A site made of helix, loop and strand poses a mixed chemical problem: a binder has to cover nonpolar side chains while accommodating lysines and backbone groups that would otherwise interact with water. Here the site belongs to a periplasmic protein from Neisseriaceae, possibly one domain of it, and the binder is a helical miniprotein of 77 residues.

Target sequence: MNKLIRNSLMLSLGLLVAISAGAKDLKIAANNTAYAPEDVQKLASTAVKMGVKEPLSMNLAAGNLTVSGSSNTSCVIKVGTAKAPQIAGISCK

Starting design: SLVAILRHAKSVMYEYKRTGDEELISDLILELLDAIDSQSEENQEIIKEILNALSEVTPENDEKFYEFIRLLEKYIN

All structures and outcomes here are computed, and none has been checked by experiment.

At the start, the binder's second helix sets Ser26 and Ile29 against the target's Ile87 to Gly89 stretch, Leu33 against Thr46 and Met50, and Asp37 in a salt bridge with Lys49. From its third helix, Lys48 and Leu51 meet target Met50, Asn52 hydrogen-bonds to the Cys92 backbone, and Ser55 makes a backbone hydrogen bond to Lys78. Each variant is built on and compared with the reference, the best design so far.

Taken on its own, changing serine 26 to leucine appears to disfavor predicted binding. The serine hydrogen-bonds to the backbone of target Ile87, which a leucine side chain cannot do. Leucine rests on Ala88 instead, and binder Ile29 loses its contacts with Ile87 and Gly89.

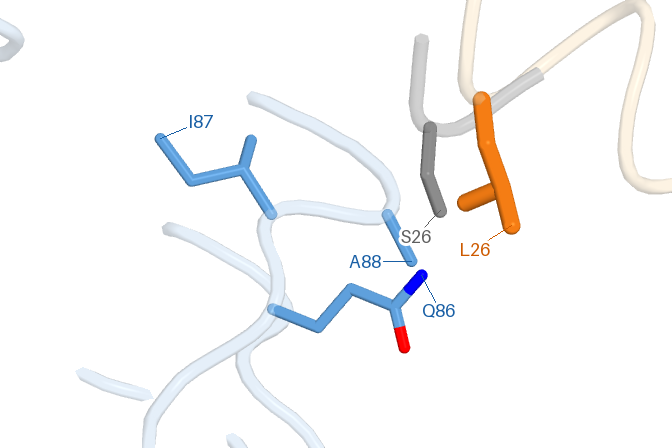
Serine 26 to leucine, with the old side chain gray, the new one orange, and target Gln86, Ile87 and Ala88 blue. The close-ups each come from a single predicted structure, whose polar contacts are dashed; a bond that most other predictions lack is treated as absent in the text.

When serine 26 changes to asparagine, predicted affinity roughly holds. The bond to target Ile87 disappears again, but asparagine lies against Gln86, so a polar residue may be able to compensate along this loop. The reference keeps serine.

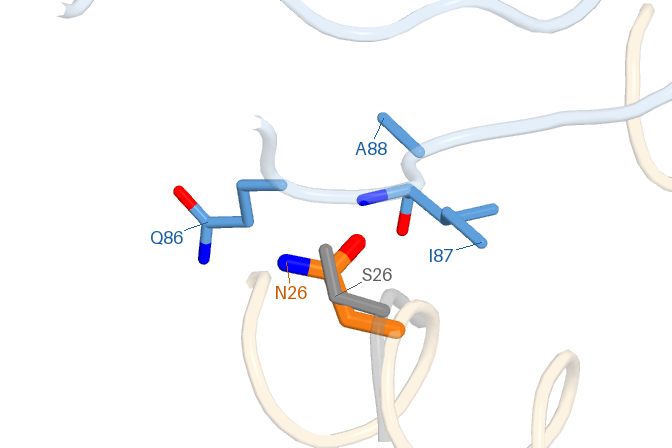
Serine 26 to asparagine, beside target Gln86, Ile87 and Ala88.

Following the change of lysine 48 to leucine, the target is expected to be bound far worse than by the reference. Lysine lies against target Met50, which might seem a natural partner for leucine. Yet the variant yields no reliable bound arrangement, leaving no new contacts to interpret.

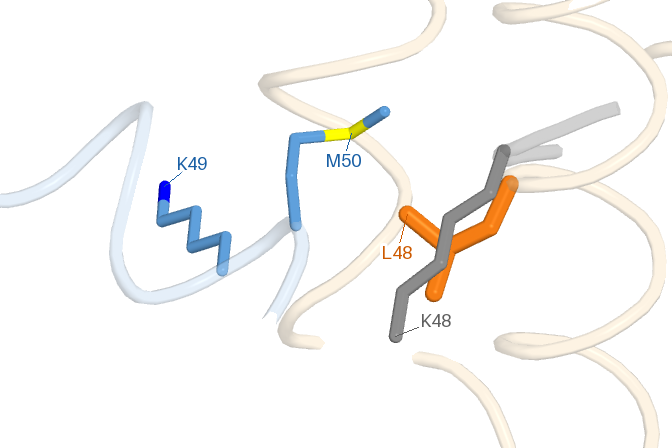
Lysine 48 to leucine, near target Lys49 and Met50.

Asparagine 52 to tryptophan: a far worse binder in the prediction. A small amide that bonds to the backbone of target Cys92 gives way to a bulky ring, and the binder can no longer be placed with confidence. The ring probably fits poorly against this strand.

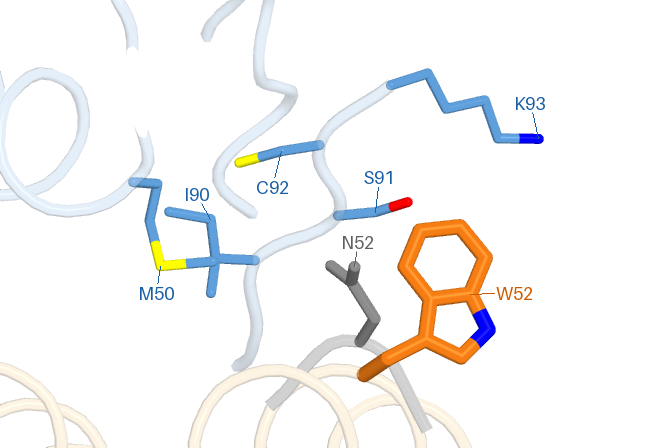
Asparagine 52 to tryptophan, with target Met50 and Ile90 through Lys93.

By itself, changing aspartate 34 to glutamate appears neutral for modelled binding. This second-helix residue only grazes target Lys49, and the longer acid finds no lasting partner. Binder Ile29 loses touch with Ile87 at little apparent cost, and the starting design remains the reference.

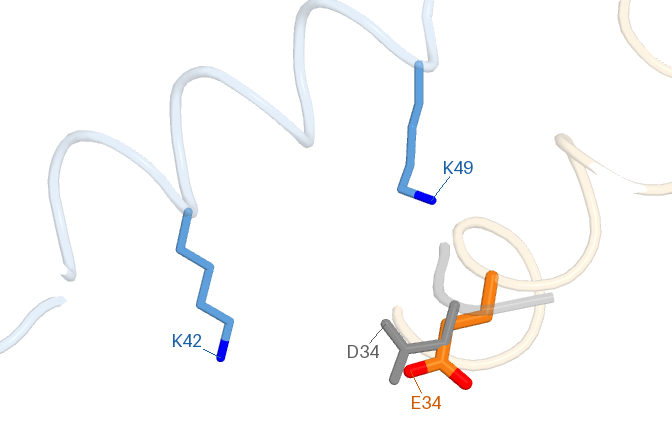
Aspartate 34 to glutamate, with target Lys42 and Lys49.

As a result of changing isoleucine 36 to methionine, predicted affinity increases. From the second helix, isoleucine hardly reaches target Lys49 and Met50, whereas methionine settles against Lys49, plausibly because it is longer and more flexible. Binder Ser55 trades its bond to Lys78 for contact with Ser91, and Ile29 lets go of Ile87. This variant becomes the reference.

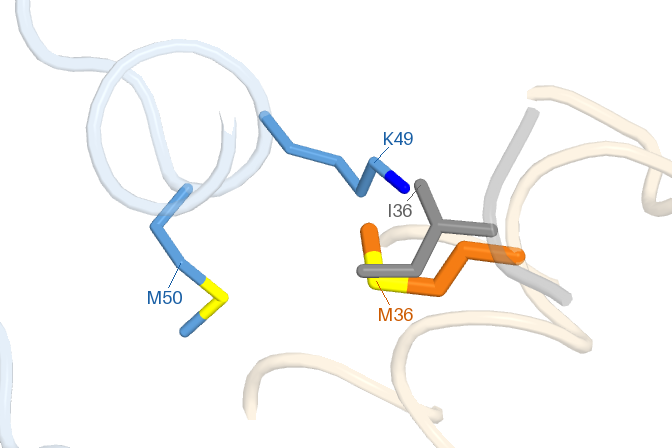
Isoleucine 36 to methionine, beside target Lys49 and Met50.

After serine 55 changes to leucine, the target is predicted to be held far less well than by the reference. The residue's contact shifts from target Ser91 to Lys78, and binder Ile29 loses Gly89. A larger side chain here may push the binder out of register with the strands.

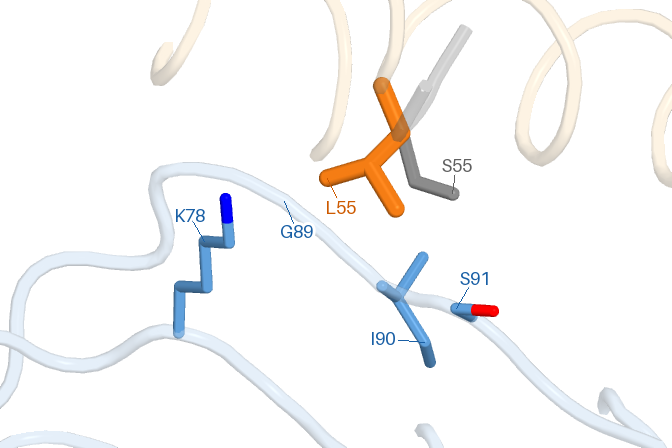
Serine 55 to leucine, among target Lys78, Gly89, Ile90 and Ser91.

Asparagine 52 to tryptophan, now alongside Met36: a far worse predicted binder. The ring lies against target Cys92 and Lys93, and binder Ile29 regains Ile87, but the hydrogen bond to the Cys92 backbone is gone. Extra packing seems a poor substitute for that bond.

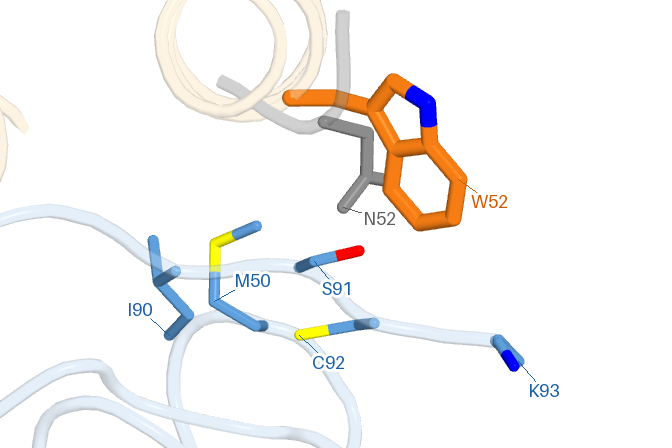
Asparagine 52 to tryptophan, near target Ser91, Cys92 and Lys93.

As the only change to the Met36 reference, lysine 48 to leucine appears to disfavor predicted binding strongly. Where lysine meets target Met50, leucine again gives no dependable model of the complex. Methionine at 36 does not make this substitution tolerable.

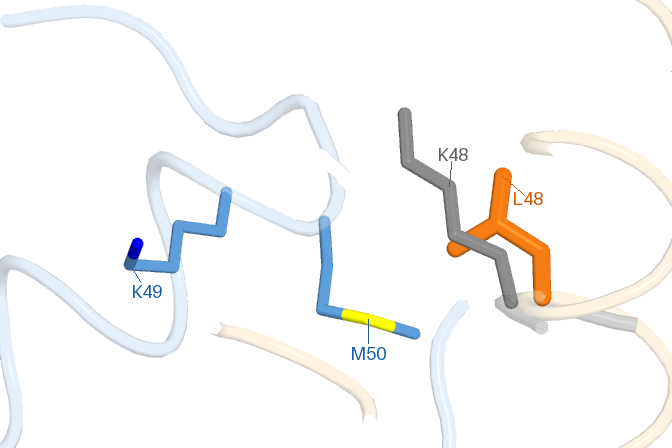
Lysine 48 to leucine, with target Lys49 and Met50.

With the change of leucine 30 to tyrosine, computed affinity rises. Leucine, on the second helix, only brushes target Ile87, while tyrosine both presses against it and hydrogen-bonds to its backbone. A ring with a polar tip seems suited to a loop offering both kinds of partner. Binder Ser26 also gains packing and a hydrogen bond with Gln86, and Ile29 recovers Ile87, although Ser55 leaves Ser91. Tyr30 joins Met36 in the reference.

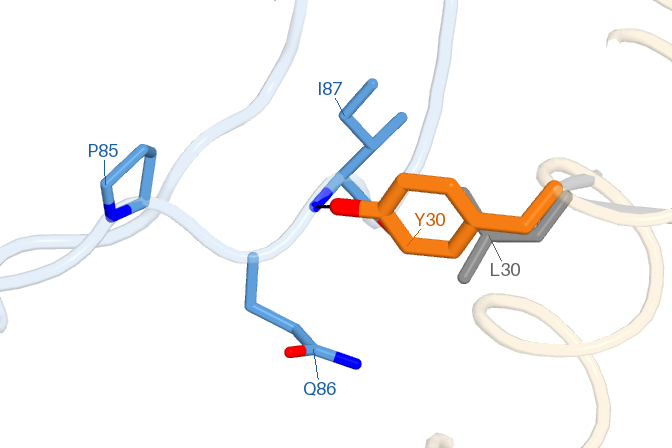
Leucine 30 to tyrosine, beside target Pro85, Gln86 and Ile87.

Following the change of leucine 33 to glutamate, binding is expected to be far weaker than with the reference. Contact with target Thr46 survives, but a backbone hydrogen bond to Lys49 does not. Binder Ser26 loses Gln86, and Tyr30 touches Lys42 but gives up its bond to Ile87. The likely cost is partly burying a charge where leucine covers the target helix.

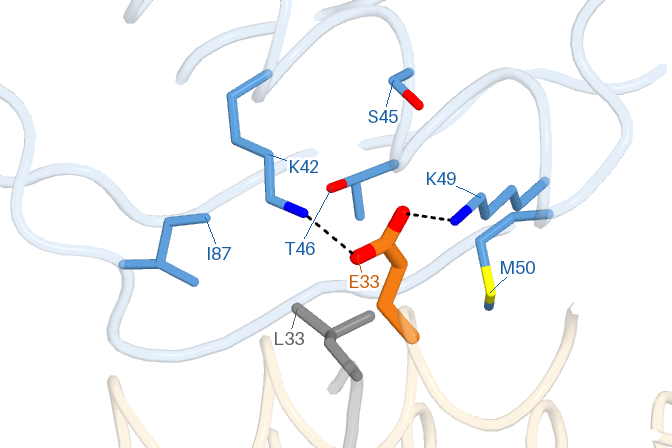
Leucine 33 to glutamate, facing target Lys42, Thr46, Lys49 and Met50.

Serine 26 to aspartate: a worse binder, as modelled. Aspartate keeps the bond to the target's Ile87 backbone but loses the one to Gln86. Binder Tyr30 and Leu33 also lose their hydrogen bonds, and new packing by Ile25 and Tyr30 apparently fails to compensate. The loop may prefer an uncharged neighbor.

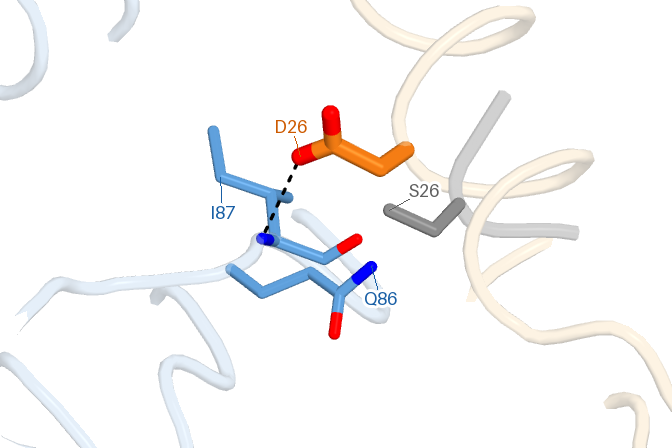
Serine 26 to aspartate, with target Gln86 and Ile87.

Taken alone, changing lysine 48 to glutamate appears to weaken predicted binding greatly. Glutamate still touches target Met50, and only the backbone bond from binder Leu33 to Lys49 is lost. The contacts hardly explain so large an effect, though the reversed charge may contribute.

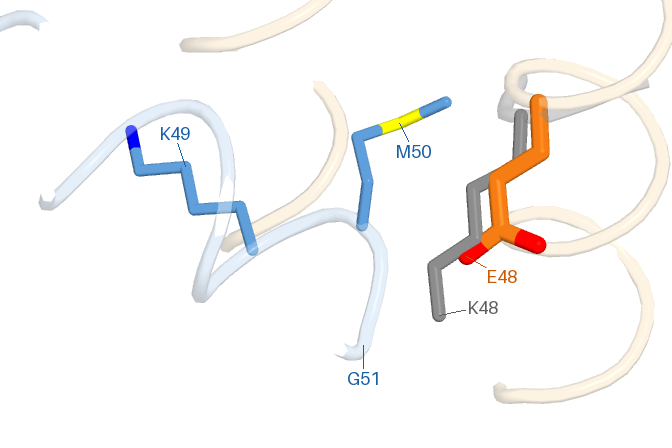
Lysine 48 to glutamate, near target Lys49, Met50 and Gly51.

As a result of changing tyrosine 30 to threonine, predicted affinity falls sharply. Threonine seems too short to reach the target loop, keeping neither the packing nor the hydrogen bond with Ile87. Binder Ser26 and Ile29 also lose their packing against Gln86 and Ile87, respectively.

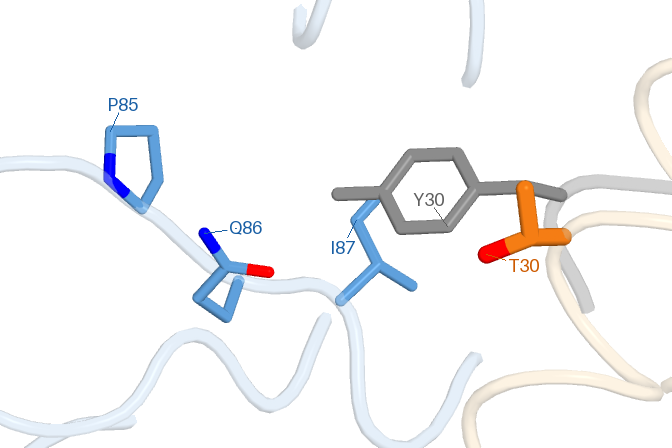
Tyrosine 30 to threonine, with target Pro85, Gln86 and Ile87.

Once serine 55 changes to leucine in the Tyr30 reference, the target is expected to be bound far more weakly. Serine only skims the strands, whereas leucine meets target Lys78, Gly89 and Ser91. Packing grows elsewhere too, but binder Ser26 loses Gln86 and Tyr30 loses its bond to Ile87. Added contact can accompany a poorer fit, here perhaps through crowding.

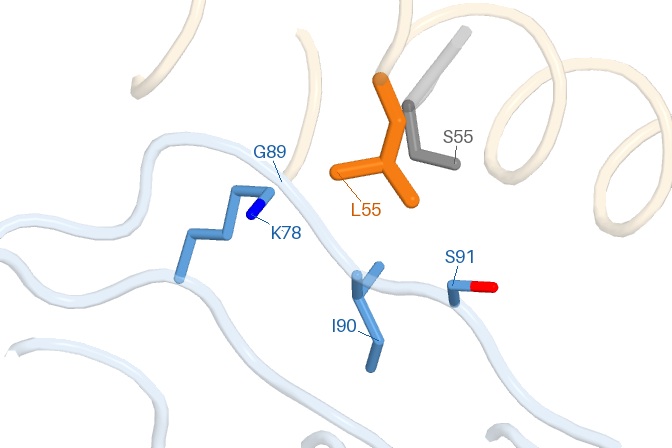
Serine 55 to leucine, beside target Lys78 and Gly89 through Ser91.

Tyrosine 30 to methionine: a worse predicted binder. Methionine makes only glancing contact with target Lys42 and Ile87, and the hydrogen bond is lost. The penalty is smaller than with threonine, consistent with reach being part of what tyrosine supplies.

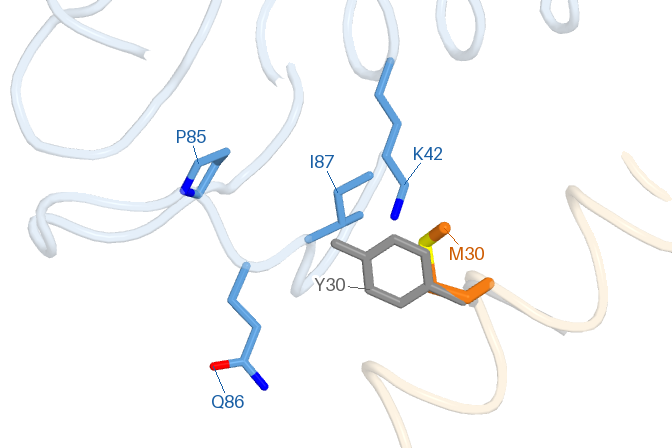
Tyrosine 30 to methionine, with target Lys42 and Pro85 through Ile87.

On its own, changing isoleucine 25 to phenylalanine appears to disfavor computed binding. This second-helix position goes from scarcely touching target Ala88 to resting against it, with nothing lost elsewhere. The contacts do not explain the decline.

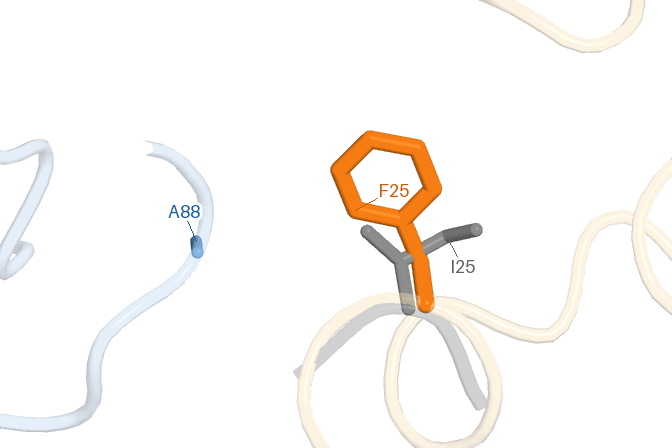
Isoleucine 25 to phenylalanine, next to target Ala88.

When lysine 48 changes to tyrosine, expected affinity drops steeply. The ring keeps target Met50 and adds Cys92, but despite further packing elsewhere, binder Ser26 loses Gln86 and Tyr30 loses its bond to Ile87. Since leucine and glutamate also fare badly, lysine's positive charge or flexibility probably matters beyond simply touching Met50.

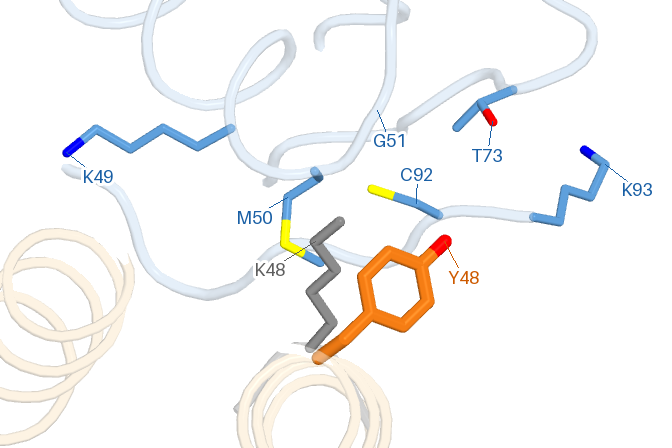
Lysine 48 to tyrosine, near target Lys49, Met50, Cys92 and Lys93.

Following the change of leucine 54 to glutamine, the target is predicted to be bound better than by the reference. Leucine, on the third helix, has no stable target contact, while glutamine hydrogen-bonds to the Ala88 backbone. Binder Ile25 gains packing with Ala88, and Tyr30 with Lys42 and Thr46, although Ser26 loses Gln86 and its bond to Ile87. The new link to the strand and the added packing seem to outweigh those losses, and Gln54 is kept.

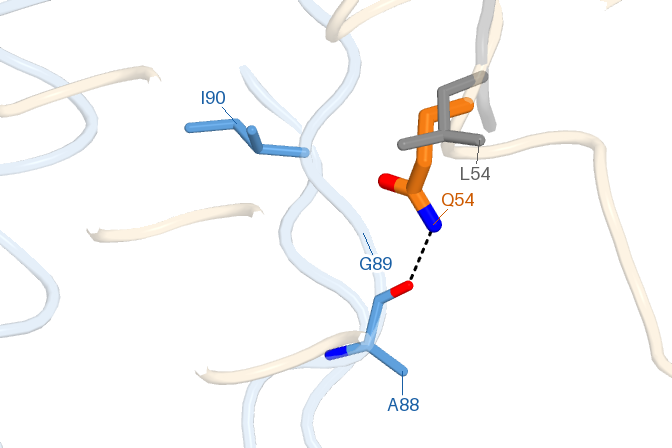
Leucine 54 to glutamine, beside target Ala88, Gly89 and Ile90.

The best design overall combines Tyr30, Met36 and Gln54. It ranks far above the start in predicted binding, and its interface is modelled with confidence.

Final design: SLVAILRHAKSVMYEYKRTGDEELISDLIYELLDAMDSQSEENQEIIKEILNAQSEVTPENDEKFYEFIRLLEKYIN

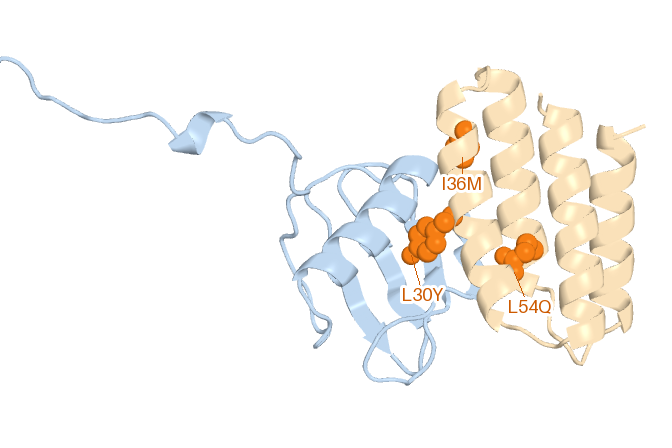
The final complex, with the target pale blue, the binder pale orange, and binder Tyr30, Met36 and Gln54 as orange spheres.

The predictions favor a binder that pairs nonpolar packing with hydrogen bonds to the target's backbone. Binder Ile29, Leu33 and Leu51 cover the surface running from target Thr46 and Met50 to Ile87 through Ile90. Tyrosine at 30 spans the target's helix and loop, while methionine at 36 and aspartate at 37 suit the neighborhood of Lys49. Amides at 52 and 54 serve the backbone of target Cys92 and Ala88.

The predictions also favor keeping lysine at binder position 48, a small serine at 55, isoleucine at 25, and a small, uncharged polar residue at 26. They argue against acids at 26, 33 and 48, smaller replacements for Tyr30, leucine at 26 or 48, and added bulk at 25, 48, 52 or 55, even where the larger side chain touches more of the target.